Side-chain recognition between a nanobody and a bacterial chaperone

The target is a chaperone from Pseudomonadota, or possibly one domain of it. Its binding site is a mostly helical surface of aliphatic side chains, arginines and accessible backbone.

Target sequence: MKAITKACKRVGGQSALARLLGCTHQAVQRMNACGVVPATRVLAIEALTGVSRYELRPDIFGEQPQPQQENTHA

Starting nanobody sequence: EVQLVESGGGLVQPGRSLTLSCAASGFTLSKYTTGWYRQAPGKQRELVAAINDAFTHYADSVKGRFTISRDNAKNSIYLQMNSLRPEDTALYYCAALSLRTGQFYWGQGTQVTVSS

Computed backbone of the complex, before any changes:
């Protein structure tokens, strides 16, 4: 399952994510169809949905650190 | 300067209620998507609830028990937590996402402990 599809499901669908992001439904629909989240939206989608930046754009953020006791926020 | 300050955490017994508050300064809260996150020791931070002018959202684990609300006059958001369970124990953070820039801001957190 694509990371963006997982993100949409987490918030109740494409329309819900669009409303939370303040963008059009069509913008989220395009992200979901192509499986690519714009770099400028990655941190917002992570914060809104819990799907990590490492899952959304591993090409930008690299591999996810092991889930352990030292999770941080920035 | 943008600041978010949480309050209202504490130790409560299972089944009880708490209300968390978050006061924002340095920006108008109503122009952001804002919400509550929590992190238990050894776990990843997770979104609990979010609110903006158009929408509210809840994590599945808190639906029906928690209610997020916003008071624009006080530039604050709230989380009413009912029917608390031990698994709700966590450090609760207030956060705000700029819909214009994609930046987000975090508070320092308030501890909620649910234990007998």
């Amino acid at each position: 399952m694509k990371a963006i599809t997982k993100a949409c499901k987490r918030v109740g669908g494409q329309s819900a994510l669009a409303r939370l992001l303040g963008c059009t439904h069509q913008a989220v629909q395009r992200m979901n169809a192509c499986g690519v989240v714009p770099a400028t939206r990655v941190l917002a989608i992570e914060a809104l949905t819990g799907v990590s930046r490492y899952e959304l754009r591993p090409d930008i953020f690299g591999e996810q650190p092991q889930p352990q006791q030292e999770n941080t926020h920035a | 300067e943008v600041q978010l300050v949480e309050s209202g955490g504490g130790l409560v017994q299972p089944g009880r209620s708490l209300t968390l508050s978050c006061a924002a300064s340095g920006f108008t809260l109503s122009k952001y998507t804002t919400g509550w996150y929590r992190q238990a020791p050894g776990k990843q931070r997770e979104l609990v609830a979010a609110i903006n002018d158009a929408f509210t959202h809840y994590a599945d684990s808190v639906k029906g028990r928690f209610t997020i609300s916003r008071d624009n006059a006080k530039n604050s958001i709230y989380l009413q937590m009912n029917s608390l369970r031990p698994e709700d124990t966590a450090l609760y953070y207030c956060a705000a996402l700029s819909l214009r820039t994609g930046q987000f801001y975090w508070g320092q957190g308030t501890q909620v402990t649910v234990s007998s």

All structures and effects on binding described here are computed, and none has been tested by experiment. Numbering is sequential along each chain and follows no antibody scheme.

In the starting design, the binder's Thr33 (CDR1), Tyr37 (framework) and Asn52 (CDR2) form hydrogen bonds to the target backbone at Leu20, Ala47 and Arg19, respectively. Aromatic side chains from CDR2 gather around target Leu20, while CDR3 meets Leu21, Gly22 and the helix bearing Ala44.

In the first round, if leucine 99 in the binder's CDR3 is mutated to histidine, predicted binding goes up. The leucine rests against target Leu21 and Gly22, whereas the histidine keeps only the contact with Gly22. A polar ring may suit this loop, where glycine offers nothing but backbone, although the contacts alone do not explain the gain. His99 is carried forward.

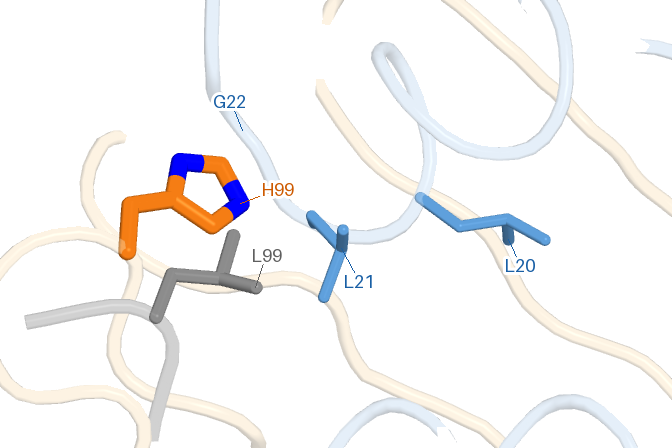
Leucine 99 to histidine, with the old side chain in gray, the new one in orange, and target Leu20, Leu21 and Gly22 in blue. These views use one predicted model apiece and draw its polar contacts as dashes; the description keeps to bonds found in a majority of the models.

Modeling phenylalanine 104 to valine, also in CDR3, places the variant about level with the best design so far. In that design the ring lies against target Ala44, Ala47 and Leu48. Valine touches Leu43, Ala44 and Ala47, while the binder's Leu97 takes up the contact with Leu48, which may make up for the smaller side chain. Phe104 stays.

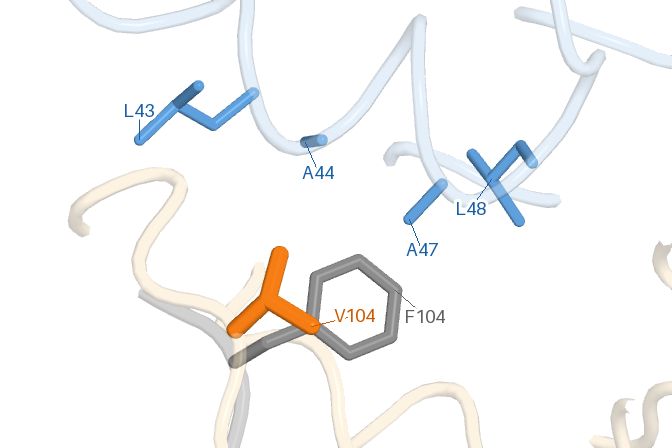
Phenylalanine 104 to valine, beside target Leu43, Ala44, Ala47 and Leu48.

In predicted binding, the variant with alanine 54 to aspartate in CDR2 is improved. Neither residue makes a lasting contact with the target. A longer-range attraction between the carboxylate and target Arg19 is possible, but this is only an inference. Asp54 is kept.

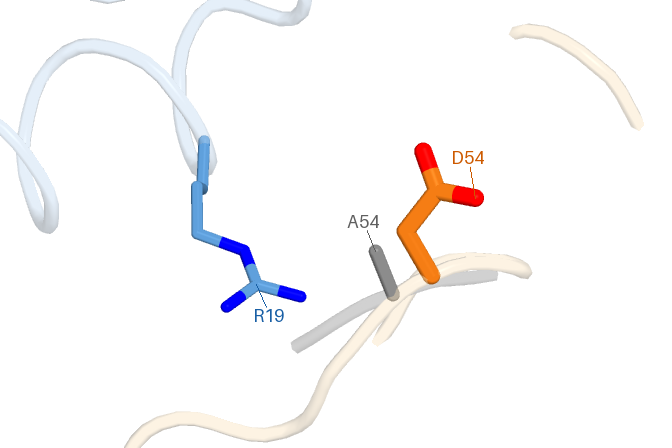
Alanine 54 to aspartate, shown with target Arg19.

Incorporating histidine 57 to valine in CDR2 is expected to reduce affinity. The histidine ring spans target Val11 and Leu20, but the shorter, branched valine reaches only Leu20. The position seems to need enough length to cover both, and His57 is retained.

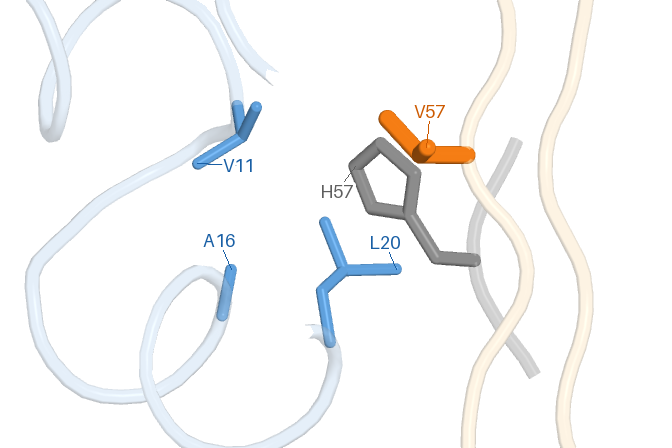
Histidine 57 to valine, beside target Val11, Ala16 and Leu20.

Relative to the best design so far, leucine 97 to threonine in CDR3 greatly weakens the modeled association. Leucine sits against target Leu21 and Ala44, while threonine only grazes Leu20 and Ala44. The binder shifts, its His99 gaining a backbone hydrogen bond to target Arg41 and its Phe104 losing target Leu48. The new bond apparently cannot repay the lost hydrophobic packing, and Leu97 stays.

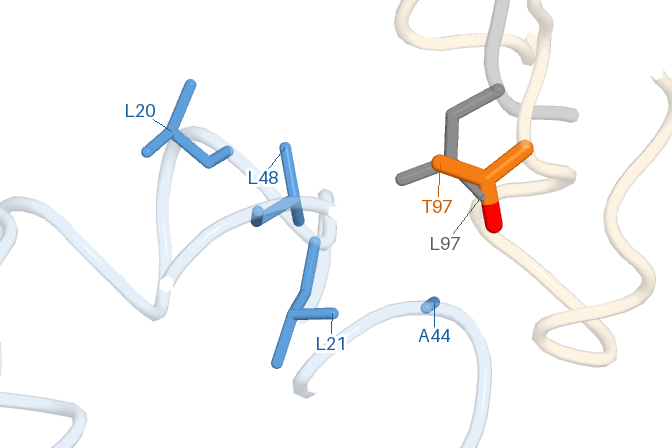
Leucine 97 to threonine, among target Leu20, Leu21, Ala44 and Leu48.

The next mutation is phenylalanine 104 to glycine, and computed affinity falls sharply. Glycine removes the whole side chain that covers target Ala44, Ala47 and Leu48, and no reliable bound arrangement emerges. Since valine is tolerated, the likely cause is the loss of all nonpolar cover, perhaps together with a more flexible loop. The mutation is dropped.

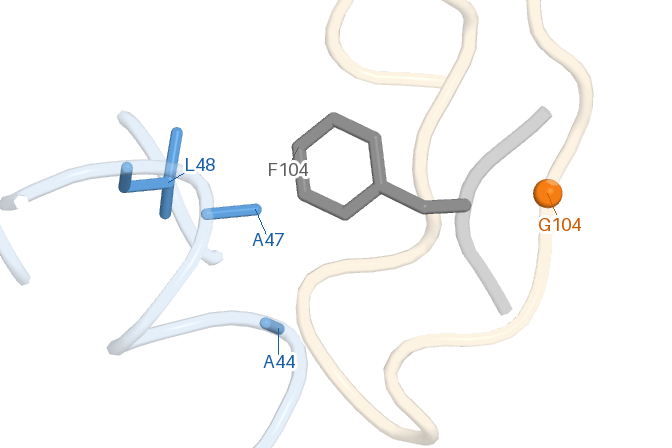
Phenylalanine 104 to glycine, overlaid on the earlier design's pose with target Ala44, Ala47 and Leu48.

If asparagine 52 is mutated to glutamate, predicted binding goes down steeply. The asparagine amide forms a hydrogen bond to the backbone of target Arg19, whereas the variant cannot be placed on the target with confidence. Glutamate is longer and, when charged, cannot donate a hydrogen bond, so it probably fails to reproduce this link. Asn52 remains.

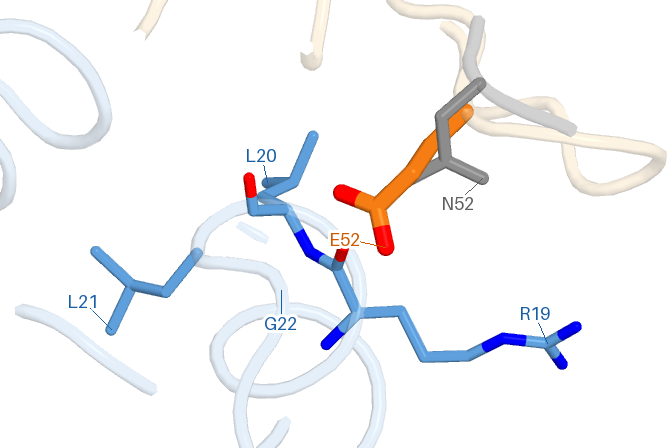
Asparagine 52 to glutamate, overlaid on the earlier design's pose with target Arg19, Leu20, Leu21 and Gly22.

Modeling threonine 33 to valine places it far below the best design so far. Both side chains touch target Leu20, but only threonine bonds to its backbone. The binder moves: its Leu97 trades target Leu21 for Leu48, and its Phe104 loses Ala44 and Leu48. Valine has nearly the same shape, with a methyl in place of the hydroxyl, which suggests that the hydrogen bond holds the interface in register. Thr33 is retained.

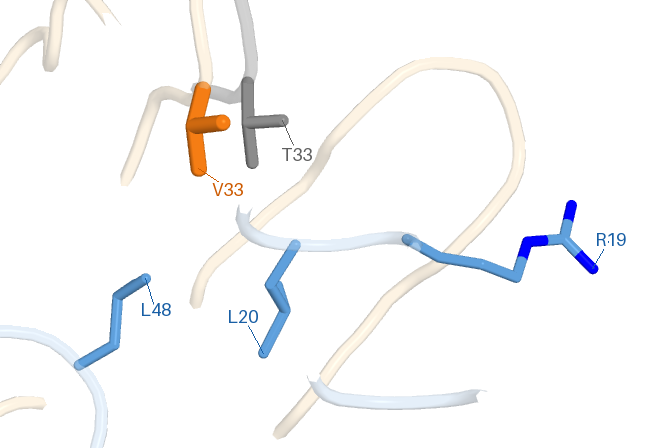
Threonine 33 to valine, beside target Arg19, Leu20 and Leu48.

In computed binding, the variant with leucine 97 to alanine is severely impaired. A methyl group is unlikely to bridge target Leu21 and Ala44 as leucine does, and the geometry of the complex becomes uncertain. Read alongside the threonine round, this suggests that the position needs bulk as well as nonpolar character. The leucine is kept.

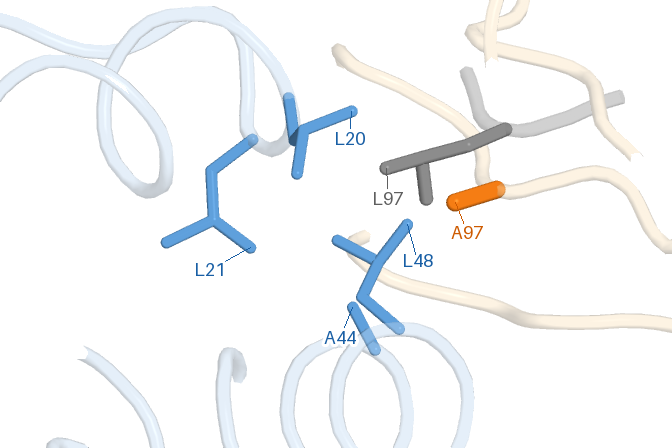
Leucine 97 to alanine, among target Leu20, Leu21, Ala44 and Leu48.

Incorporating phenylalanine 55 to lysine in CDR2 is predicted to lower affinity. The ring lies across target Arg19 and Leu20, while lysine touches only Arg19, and the binder's framework Trp106 also loses contact with target Ala47. Reduced packing and a positive charge beside an arginine may both contribute. Phe55 stays.

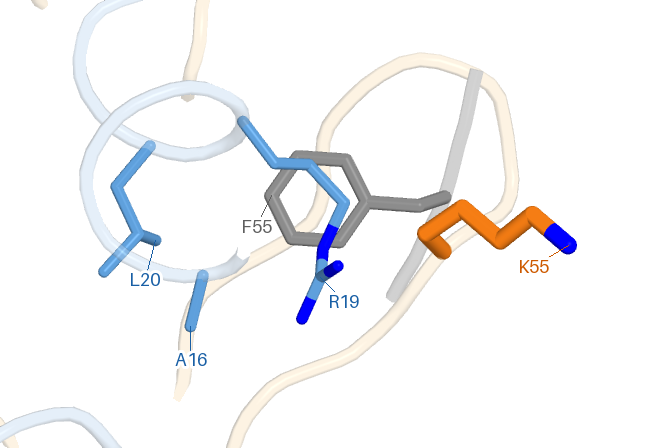
Phenylalanine 55 to lysine, beside target Ala16, Arg19 and Leu20.

Relative to the best design so far, phenylalanine 55 to glutamine weakens the predicted association. Glutamine keeps contact with target Arg19 and Leu20 and adds a hydrogen bond to Arg19, while the binder's Leu97 gains target Leu48. Because a neutral replacement also loses ground, charge alone seems insufficient to explain this position, and a broad aromatic face probably matters more than an added polar bond. The mutation is set aside.

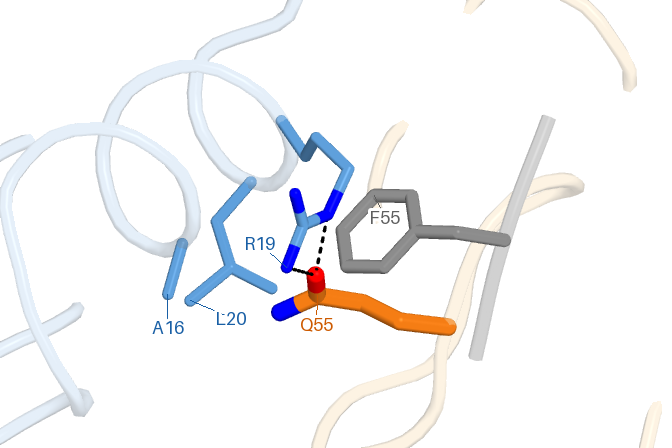
Phenylalanine 55 to glutamine, beside target Ala16, Arg19 and Leu20.

The next round combines asparagine 52 to aspartate, aspartate 54 to glutamine and histidine 57 to methionine, and computed affinity falls greatly. Beforehand, Asn52 bonds to the backbone of target Arg19, His57 touches target Val11 and Leu20, and Asp54 has no lasting partner. The variant gives no dependable complex. Losing the amide donor at position 52 would fit the glutamate result, but the three effects cannot be separated. None is carried forward.

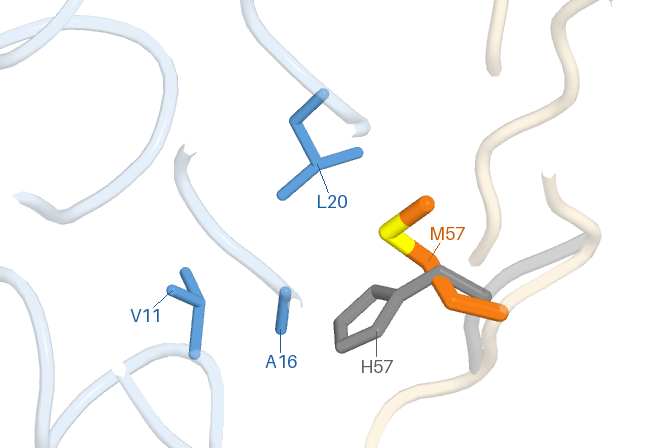
Histidine 57 to methionine, overlaid on the earlier design's pose with target Val11, Ala16 and Leu20.

If glycine 102 in CDR3 is mutated to glutamine, predicted binding goes up greatly. Glycine only brushes target Ala44. Glutamine lies against target Arg41 and forms hydrogen bonds both to that residue and to the backbone of target Leu21. Its amide can donate and accept hydrogen bonds, and it appears to have the reach to link these two stretches of the target. Gln102 joins the design.

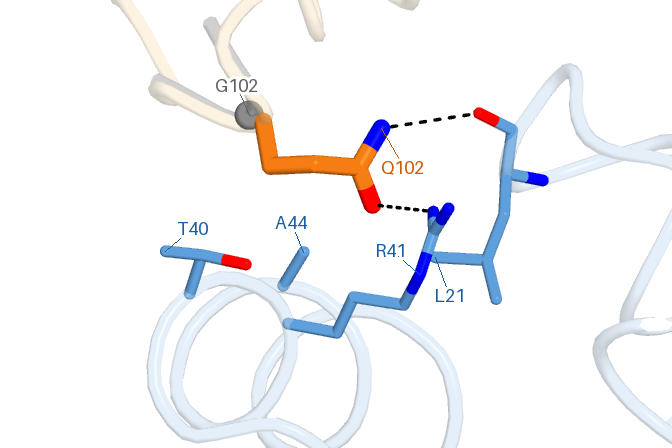
Glycine 102 to glutamine, among target Leu21, Thr40, Arg41 and Ala44.

Modeling lysine 31 to glycine, phenylalanine 55 to tyrosine and histidine 57 to tyrosine together places the variant above the best design so far. Position 31, in CDR1, has no lasting target contact before or after. Tyr55 meets target Ala16, Arg19 and Leu20, as Phe55 does in the preceding design, and Tyr57 keeps the histidine's contacts with Val11 and Leu20. The unchanged contacts do not explain the gain, and no single mutation can be credited. All three are kept.

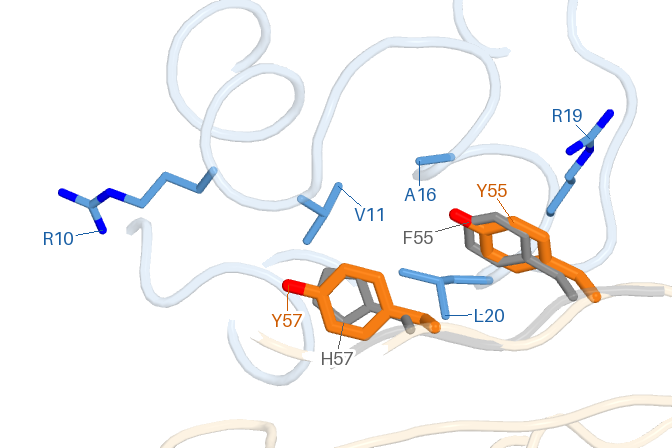
Phenylalanine 55 to tyrosine and histidine 57 to tyrosine, with target Arg10, Val11, Ala16, Arg19 and Leu20.

In predicted binding, the variant with leucine 97 to glutamine is heavily impaired. Leucine again rests on target Leu21 and Ala44, whereas the variant has no well-defined bound position. Glutamine is comparable in size, so the likely difficulty is burying a polar amide against nonpolar side chains. Leu97 remains.

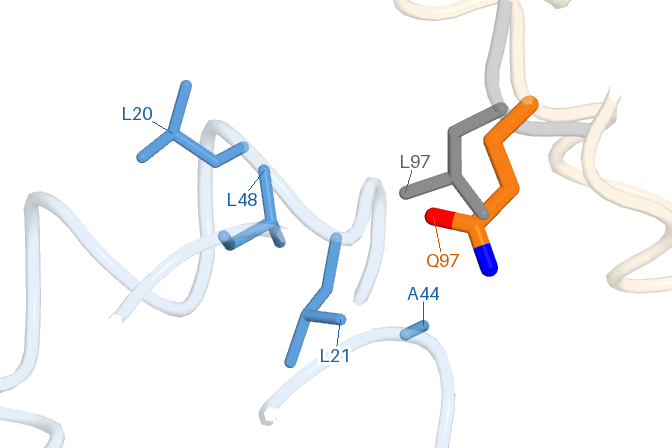
Leucine 97 to glutamine, overlaid on the earlier design's pose with target Leu20, Leu21, Ala44 and Leu48.

The binder is then modified by phenylalanine 104 to isoleucine, and its computed affinity holds roughly steady. Of the ring's target partners, Ala44, Ala47 and Leu48, isoleucine keeps only Ala44, while the binder's framework Leu47 picks up target Leu48. As with valine, a neighbor may compensate for the smaller hydrophobic group. Phe104 stays.

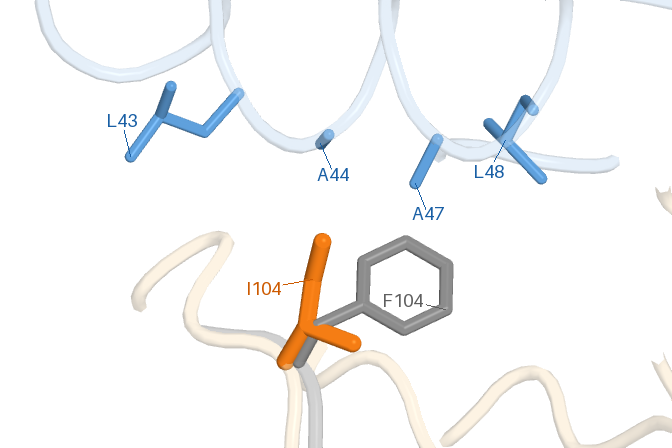
Phenylalanine 104 to isoleucine, beside target Leu43, Ala44, Ala47 and Leu48.

The best design overall differs from the start by Gly31, Asp54, Tyr55, Tyr57, His99 and Gln102. It is predicted to bind far better than the starting nanobody, and its interface is modeled with confidence.

Final sequence: EVQLVESGGGLVQPGRSLTLSCAASGFTLSGYTTGWYRQAPGKQRELVAAINDDYTYYADSVKGRFTISRDNAKNSIYLQMNSLRPEDTALYYCAALSHRTQQFYWGQGTQVTVSS

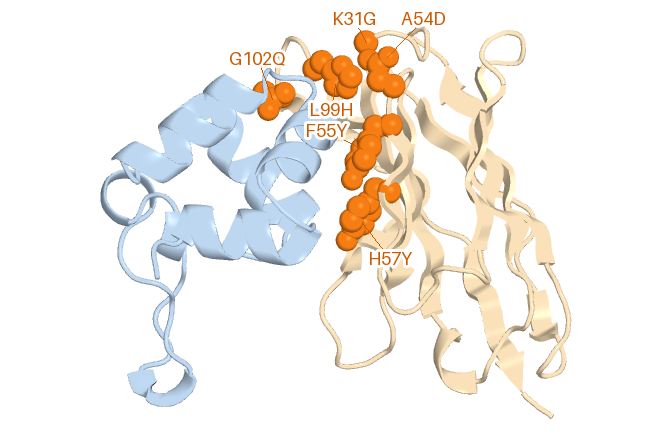
The final complex, with the target in pale blue, the binder in pale orange, and side chains that differ from the start as orange spheres.

The predictions favor a binder that combines hydrogen bonds to the target's backbone with cover for its aliphatic surface. On the polar side, they favor the hydroxyl of Thr33 for target Leu20, the short amide of Asn52 for Arg19, and the longer amide of Gln102 for Leu21 and Arg41. The binder's Tyr37 also bonds to the backbone, at target Ala47, but is never varied. For packing, they favor leucine at binder position 97, aromatic rings at 55 and 57 around target Leu20, and a hydrophobic side chain at 104, where phenylalanine, valine and isoleucine serve about equally. Histidine at 99 and aspartate at 54 are also preferred, for less certain reasons.

The same predictions argue against removing the hydroxyl at binder position 33, placing glutamate at 52, exchanging the ring at 55 for a flexible polar chain, or shortening 57 to valine. They also strongly disfavor a small or polar residue at 97 and the absence of a side chain at 104.